Side-chain changes in a minibinder for a PTS EIIB domain

The starting design is a 91-residue minibinder that sits against a mostly helical surface of its target, a PTS EIIB type-3 domain-containing protein from Coriobacteriales.

Target sequence: MKKVVVCCTMSVTSSLLVIKMREIIEQRGLDIDIEALPASDAVNEISNADLIMLAPMVSDAKEAFEGAGAKKVVVITSDNYLNYRASDVLDQAVLALDE

Starting design: SNLRKVYMPDPSYDWFRDKYGLEFYVDDDGNIYAKNKDGEIVAEYDAYEDESYLYEENFPESLREIEYDIMALREYVKIIHRLLKRRGEVQ

The predicted pose of the binder on its target:
């Protein structure tokens, strides 16, 4: 089971994106556990997460997460995030997890 | 049309209710409606067309300037329908 954390501000967008991604994870039979957390909670998951995906509004935090020991950190594009392109975001996650 | 109130366990439900005063409803055809405190439709999901619609004239004032939340509401009415369908509560 791979653990993915989507890091956001206090917005609902990441929660809804993750709901859509979970549906696709189930459909594809992937062994991925994904959740959305605000940055304050996401920092507590750095050692447990196999991947941190940053929402575009927190993209500036990439270096901070890497410096705190995050295994892998990627940034979701504004276009994918705002348009709820869950399949594309999941593809990004799978690629990063395989690196 | 017969409307029944929807309750969802996810934090997005509480967030729209608490921040914007929105309540959600489903009709017999599986359409979803978000309503403001005055009972006016702010957003809907048309299950036949598989389309979401926004009614900006009825938005709470606090919502009007927050593009992320507007887009989230548009998506959420569609997500509610899919969740209810998986729970066997709509066709």
């Amino acid at each position: 089971m791979k653990k993915v954390v989507v890091c956001c501000t206090m917005s609902v967008t990441s929660s809804l994106l993750v709901i859509k991604m979970r549906e696709i994870i189930e459909q594809r039979g992937l062994d991925i556990d994904i959740e959305a957390l605000p940055a304050s909670d996401a920092v507590n998951e750095i050692s447990n997460a196999d991947l941190i995906m940053l929402a575009p509004m927190v993209s500036d935090a990439k270096e901070a997460f890497e410096g705190a020991g995050a295994k892998k950190v990627v940034v979701i594009t504004s276009d994918n995030y705002l348009n709820y392109r869950a399949s594309d975001v999941l593809d990004q996650a799978v690629l990063a997890l395989d690196e | 049309s017969n409307l029944r109130k929807v309750y969802m366990p996810d934090p997005s439900y509480d967030w729209f209710r608490d921040k914007y005063g929105l309540e959600f409803y489903v009709d017999d055809d599986g359409n979803i409606y978000a309503k403001n405190k005055d009972g006016e439709i702010v957003a809907e999901y048309d299950a036949y067309e598989d389309e979401s619609y926004l009614y900006e004239e009825n938005f709470p004032e606090s919502l009007r300037e927050i593009e992320y939340d507007i887009m989230a509401l548009r998506e959420y009415v569609k997500i509610i329908h899919r969740l209810l369908k998986r729970r066997g509560e709509v066709q």

The binder's third helix supplies most of the interface, packing against target residues including Leu16 and Tyr84 and forming salt bridges with Lys20, Glu23 and Glu26. From its first helix, Trp15 and Phe16 rest on target Val12. All structures and changes in binding described here are computed, not measured. Each design makes one mutation to the baseline, the best binder so far.

1. Q: Would Ala72→Phe be worth keeping for binding? A: No, predicted binding declines sharply. Ala72, on the third helix, only grazes target Val12, Thr13, Leu16 and Tyr84. The mutant has no reliable pose, suggesting that the gap is too small for a ring.

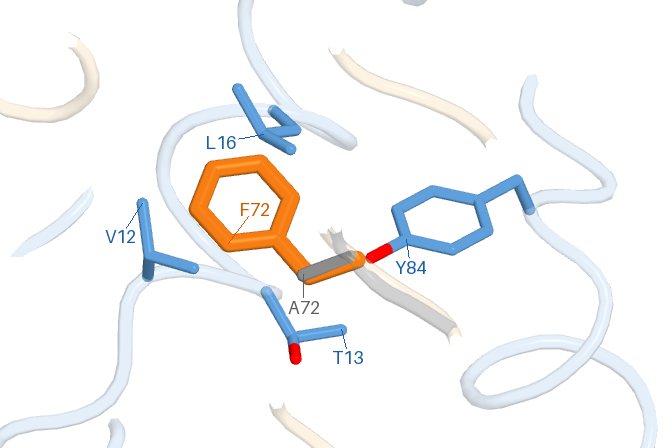
Ala72→Phe overlaid on the earlier pose, with the old side chain gray, the new one orange, and target Val12, Thr13, Leu16 and Tyr84 blue. Dashes in these pictures mark polar contacts in a single prediction; the description keeps to bonds found in a majority of the models.

2. Q: What is the likely effect of Arg86→Gln? A: Likely a loss in binding. Arg86, late in the third helix, forms a salt bridge with target Glu26. Neutral glutamine cannot replace that charge pairing, a plausible cause, although the mutant's placement is uncertain.

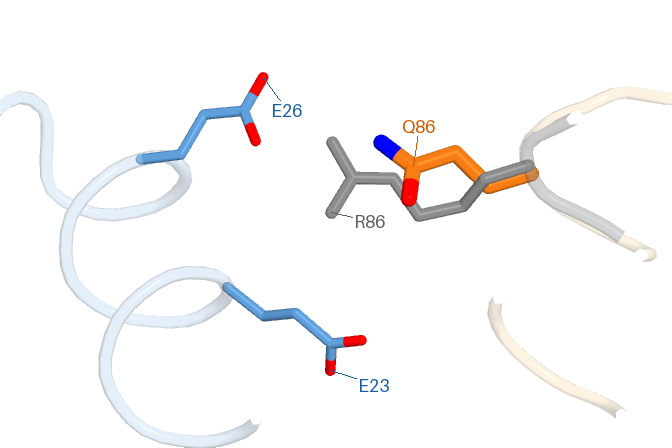
Arg86→Gln overlaid on the earlier pose, with target Glu23 and Glu26.

3. Q: After Arg86→Gly, how well does this design bind? A: Probably less well than the baseline. Glycine removes the side chain that reaches target Glu26, and no dependable pose emerges. It may also loosen the helix, but lost charge would explain both replacements.

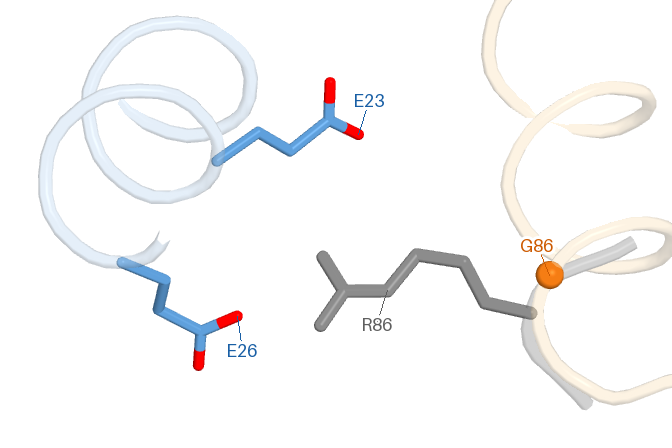
Arg86→Gly beside target Glu23 and Glu26.

4. Q: Imagine the baseline altered only by Ser12→Met. How would its affinity compare? A: Predicted affinity is much lower. Ser12, in the first helix, lightly touches target Val12, Ser15 and Leu16. The mutant cannot be placed with confidence, perhaps because the longer methionine crowds these neighbours.

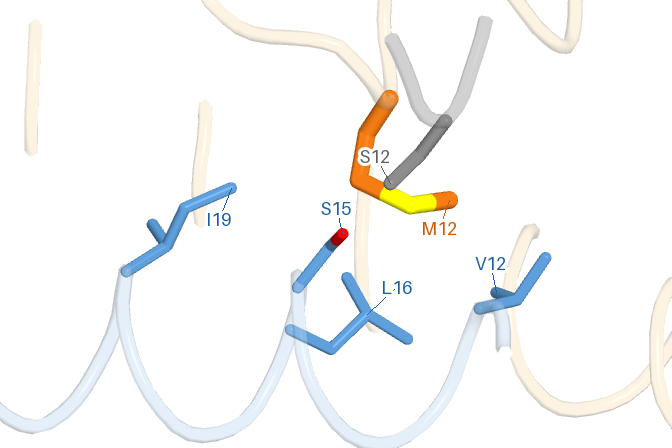
Ser12→Met with target Val12, Ser15, Leu16 and Ile19.

5. Q: Is Tyr76→Phe likely to harm binding? A: Yes, it is predicted to be harmful. Tyr76, on the third helix, lies against target Leu16. Phenylalanine lacks only the hydroxyl, yet leaves the pose uncertain. The Leu16 contact does not explain why the hydroxyl would matter.

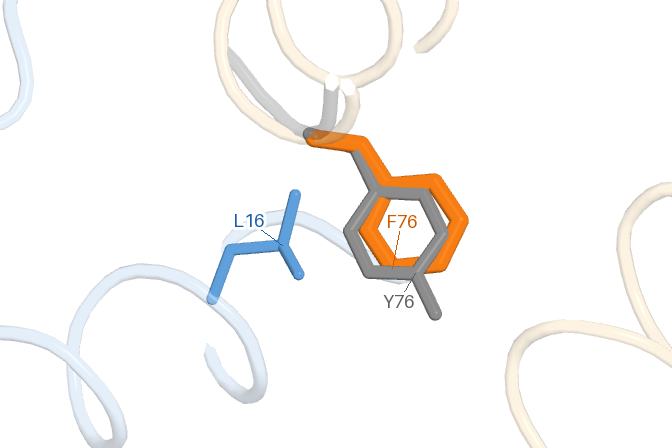
Tyr76→Phe overlaid on the earlier pose, with target Leu16.

6. Q: How does Arg82→Glu fare against the baseline? A: It probably underperforms. On the third helix, Arg82 sits near the like charge of target Lys20 but pairs with target Glu23. Glutamate could suit the lysine while repelling Glu23. The result suggests that the Glu23 pairing matters more, though no reliable pose confirms this.

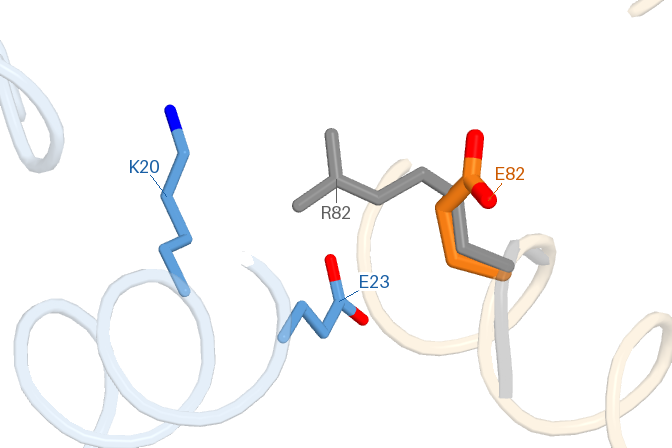
Arg82→Glu overlaid on the earlier pose, with target Lys20 and Glu23.

7. Q: Would Met71→Arg be worth keeping for binding? A: Yes, predicted binding improves. Met71, on the third helix, merely brushes target Tyr84, whereas arginine hydrogen-bonds to target Asn83. Trading a marginal contact for a polar bond from a long side chain plausibly explains the gain. Arg71 joins the baseline.

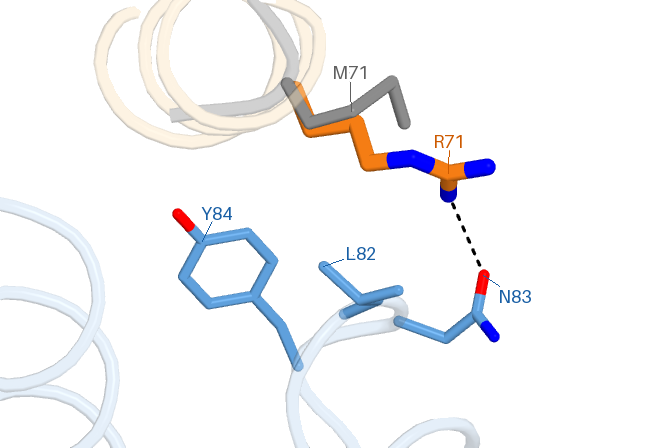
Met71→Arg with target Leu82, Asn83 and Tyr84.

8. Q: What is the likely effect of Ala72→Tyr? A: Likely a large loss in binding. Alanine skims target Val12, Leu16 and Tyr84, while tyrosine yields no convincing pose. As with phenylalanine, the ring may hold the helix off the target.

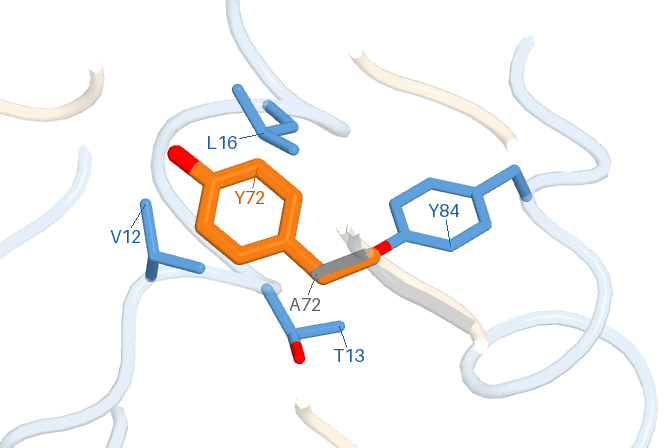
Ala72→Tyr overlaid on the earlier pose, with target Val12, Thr13, Leu16 and Tyr84.

9. Q: After Tyr76→Ile, how well does this design bind? A: Probably far less well than before. Tyrosine packs against target Leu16, and the isoleucine version has no trustworthy placement. Since phenylalanine also falls short, hydrophobicity alone seems insufficient, and both ring and hydroxyl may contribute.

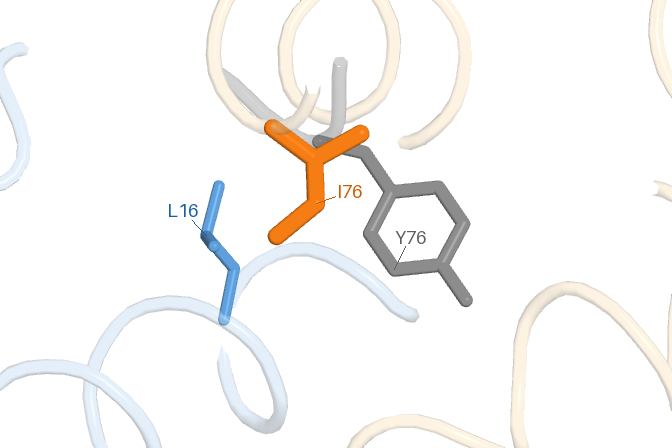
Tyr76→Ile beside target Leu16.

10. Q: Imagine the baseline altered only by Glu75→Asp. How would its affinity compare? A: Much lower affinity is expected. Glu75, on the third helix, packs against target Lys20 and Tyr84 and forms a salt bridge with the lysine. Aspartate keeps the charge but is one carbon shorter, so reach probably matters, though the new pose is unresolved.

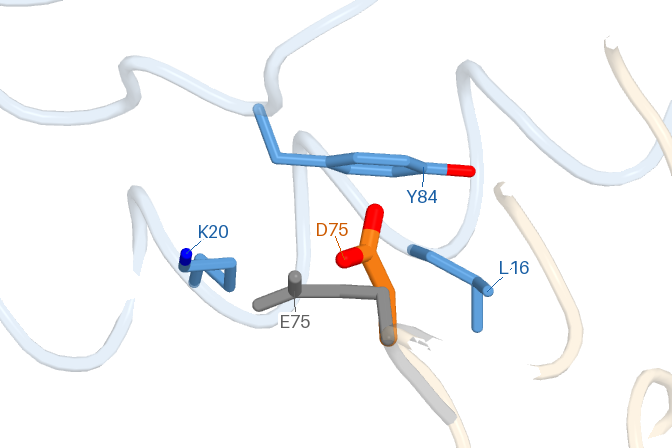
Glu75→Asp overlaid on the earlier pose, with target Leu16, Lys20 and Tyr84.

11. Q: Is Ile79→Glu likely to harm binding? A: Yes, the predicted harm is severe. Ile79, on the third helix, rests against target Leu16 and Lys20. Glutamate gives no dependable pose. Putting a charge against leucine presumably costs more than any attraction to the lysine returns.

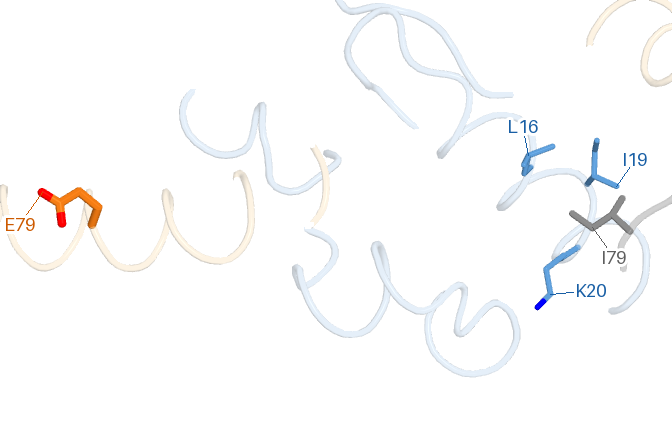
Ile79→Glu overlaid on the earlier pose, with target Leu16, Ile19 and Lys20.

12. Q: How does Ala72→Val fare against the baseline? A: It probably underperforms by a wide margin. Alanine makes only glancing contact with target Val12, Leu16 and Tyr84, yet even this modest enlargement leaves the pose in doubt. Light contact apparently does not mean spare room.

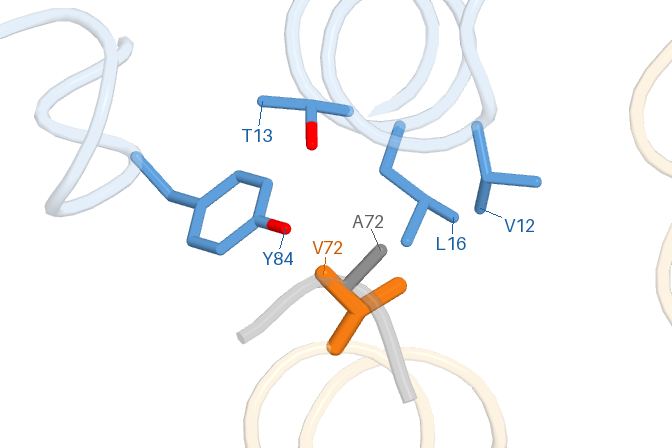
Ala72→Val with target Val12, Thr13, Leu16 and Tyr84.

13. Q: Would Tyr68→Glu be worth keeping for binding? A: Yes, modelled binding improves. In the baseline, Tyr68 of the third helix leans on target Leu82. Glutamate retains that contact and adds a hydrogen bond to target Thr13, whose hydroxyl suits a carboxylate. This may account for the gain, and Glu68 is carried forward with Arg71.

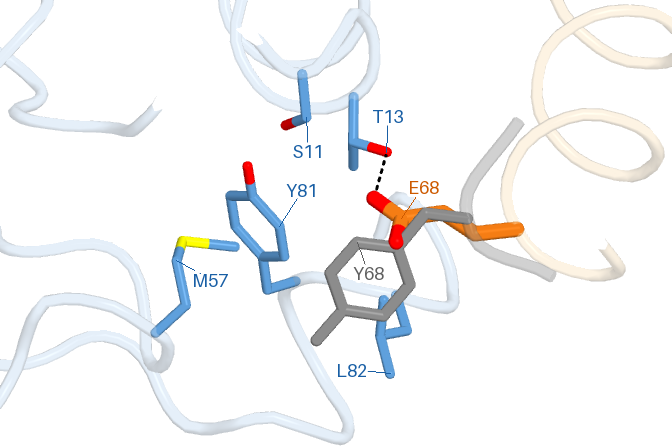
Tyr68→Glu with target Ser11, Thr13, Met57, Tyr81 and Leu82.

14. Q: What is the likely effect of Asp10→Phe? A: Likely a steep loss in binding. Asp10, in a binder loop, packs against target Ile19. Phenylalanine might seem a natural partner for isoleucine, but no reliable pose results. The contacts offer no clear reason, though the loop may need a small or polar residue.

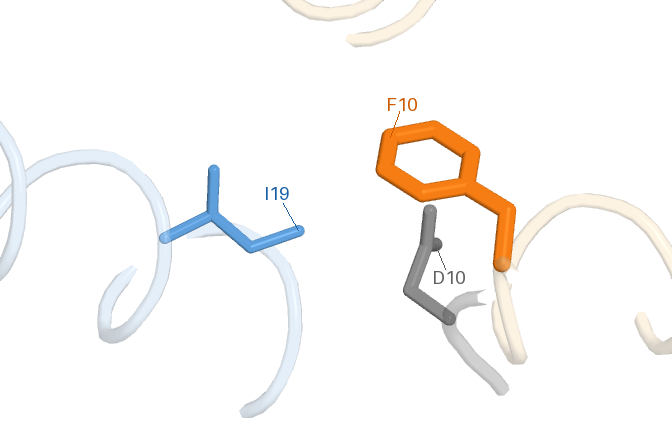
Asp10→Phe overlaid on the earlier pose, with target Ile19.

15. Q: After Leu83→Gln, how well does this design bind? A: Probably far better than before. Leu83, on the third helix, lies against target Ile19. Glutamine preserves that packing and hydrogen-bonds to target Glu23, while binder Arg86 gains packing against Glu23 too. A carbon stem with an amide tip seems to suit this mixed surface. Gln83 joins the baseline.

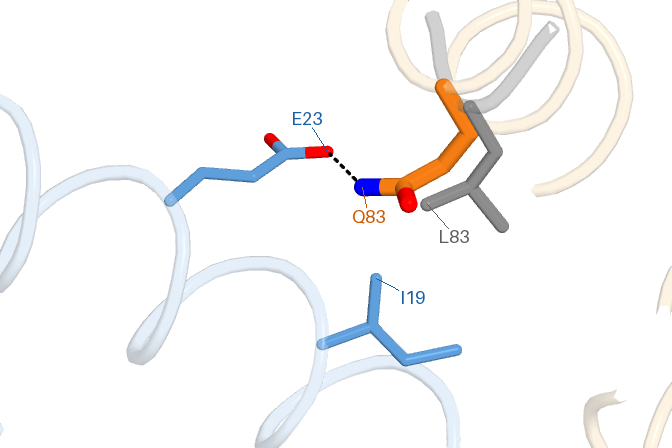
Leu83→Gln with target Ile19 and Glu23.

16. Q: Imagine the baseline altered only by Glu75→His. How would its affinity compare? A: Computed affinity is far lower. Histidine still meets target Tyr84 but loses glutamate's packing and salt bridge with target Lys20. Together with the aspartate result, this suggests that the position needs both negative charge and length.

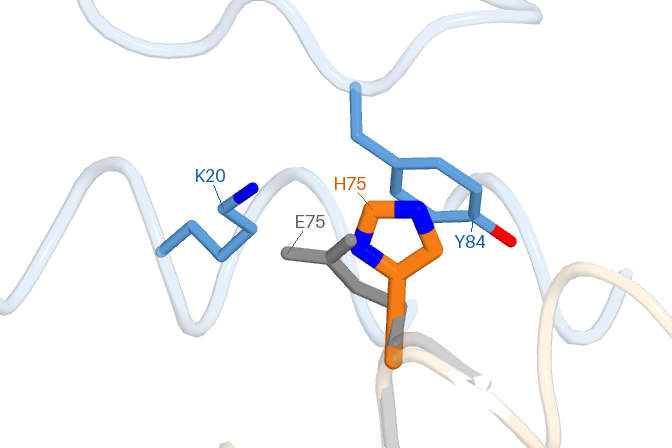
Glu75→His with target Lys20 and Tyr84.

17. Q: Is Gln83→Thr likely to harm binding? A: Yes, a loss is predicted. Glutamine engages target Ile19 and Glu23, whereas threonine holds no consistent target contact, probably because it is too short. The salt bridge from binder Arg86 to target Glu26 also disappears. Gln83 stays.

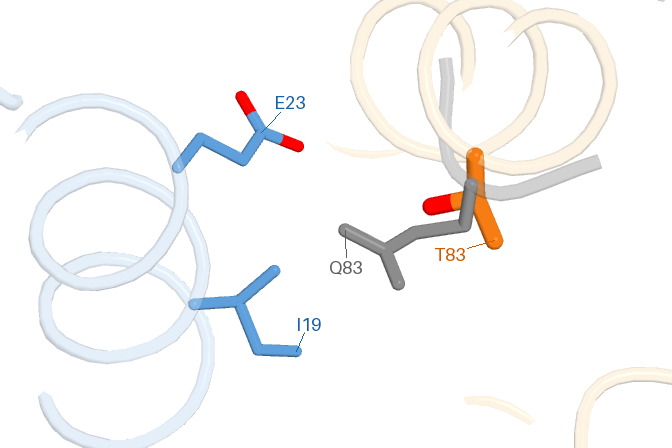
Gln83→Thr with target Ile19 and Glu23.

The best design combines Met71→Arg, Tyr68→Glu and Leu83→Gln. It is predicted to bind far better than the start, and its interface is modelled with confidence.

Final design: SNLRKVYMPDPSYDWFRDKYGLEFYVDDDGNIYAKNKDGEIVAEYDAYEDESYLYEENFPESLREIEEDIRALREYVKIIHRQLKRRGEVQ

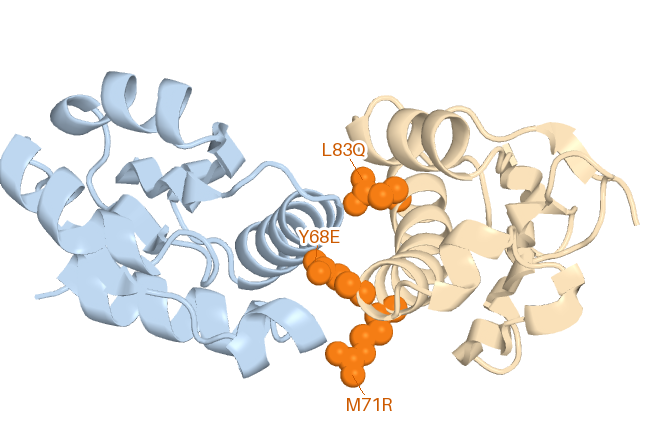
The final complex, with the target pale blue, the binder pale orange, and side chains that differ from the start as orange spheres.

The predictions favor a third helix that combines nonpolar packing with well-placed charges. Binder Tyr76 and Ile79 cover target Leu16, and Glu75 has the length and charge to pair with target Lys20. Arg82 and Arg86 supply positive partners for target Glu23 and Glu26. Outside this helix, binder Asp10 meets target Ile19, while Trp15 and Phe16, neither varied here, cover target Val12.

Around this core, the predictions favor polar side chains long enough to make hydrogen bonds: Glu68 to target Thr13, Gln83 to target Glu23, and Arg71 to target Asn83, although that last bond appears on its introduction and is not among the final design's main contacts. They disfavor enlarging binder Ala72 or Ser12, putting a ring at position 10, replacing Tyr76 with a purely hydrophobic residue, placing an acid at 79, shortening the side chain at 75 or 83, and giving up any of the salt bridges.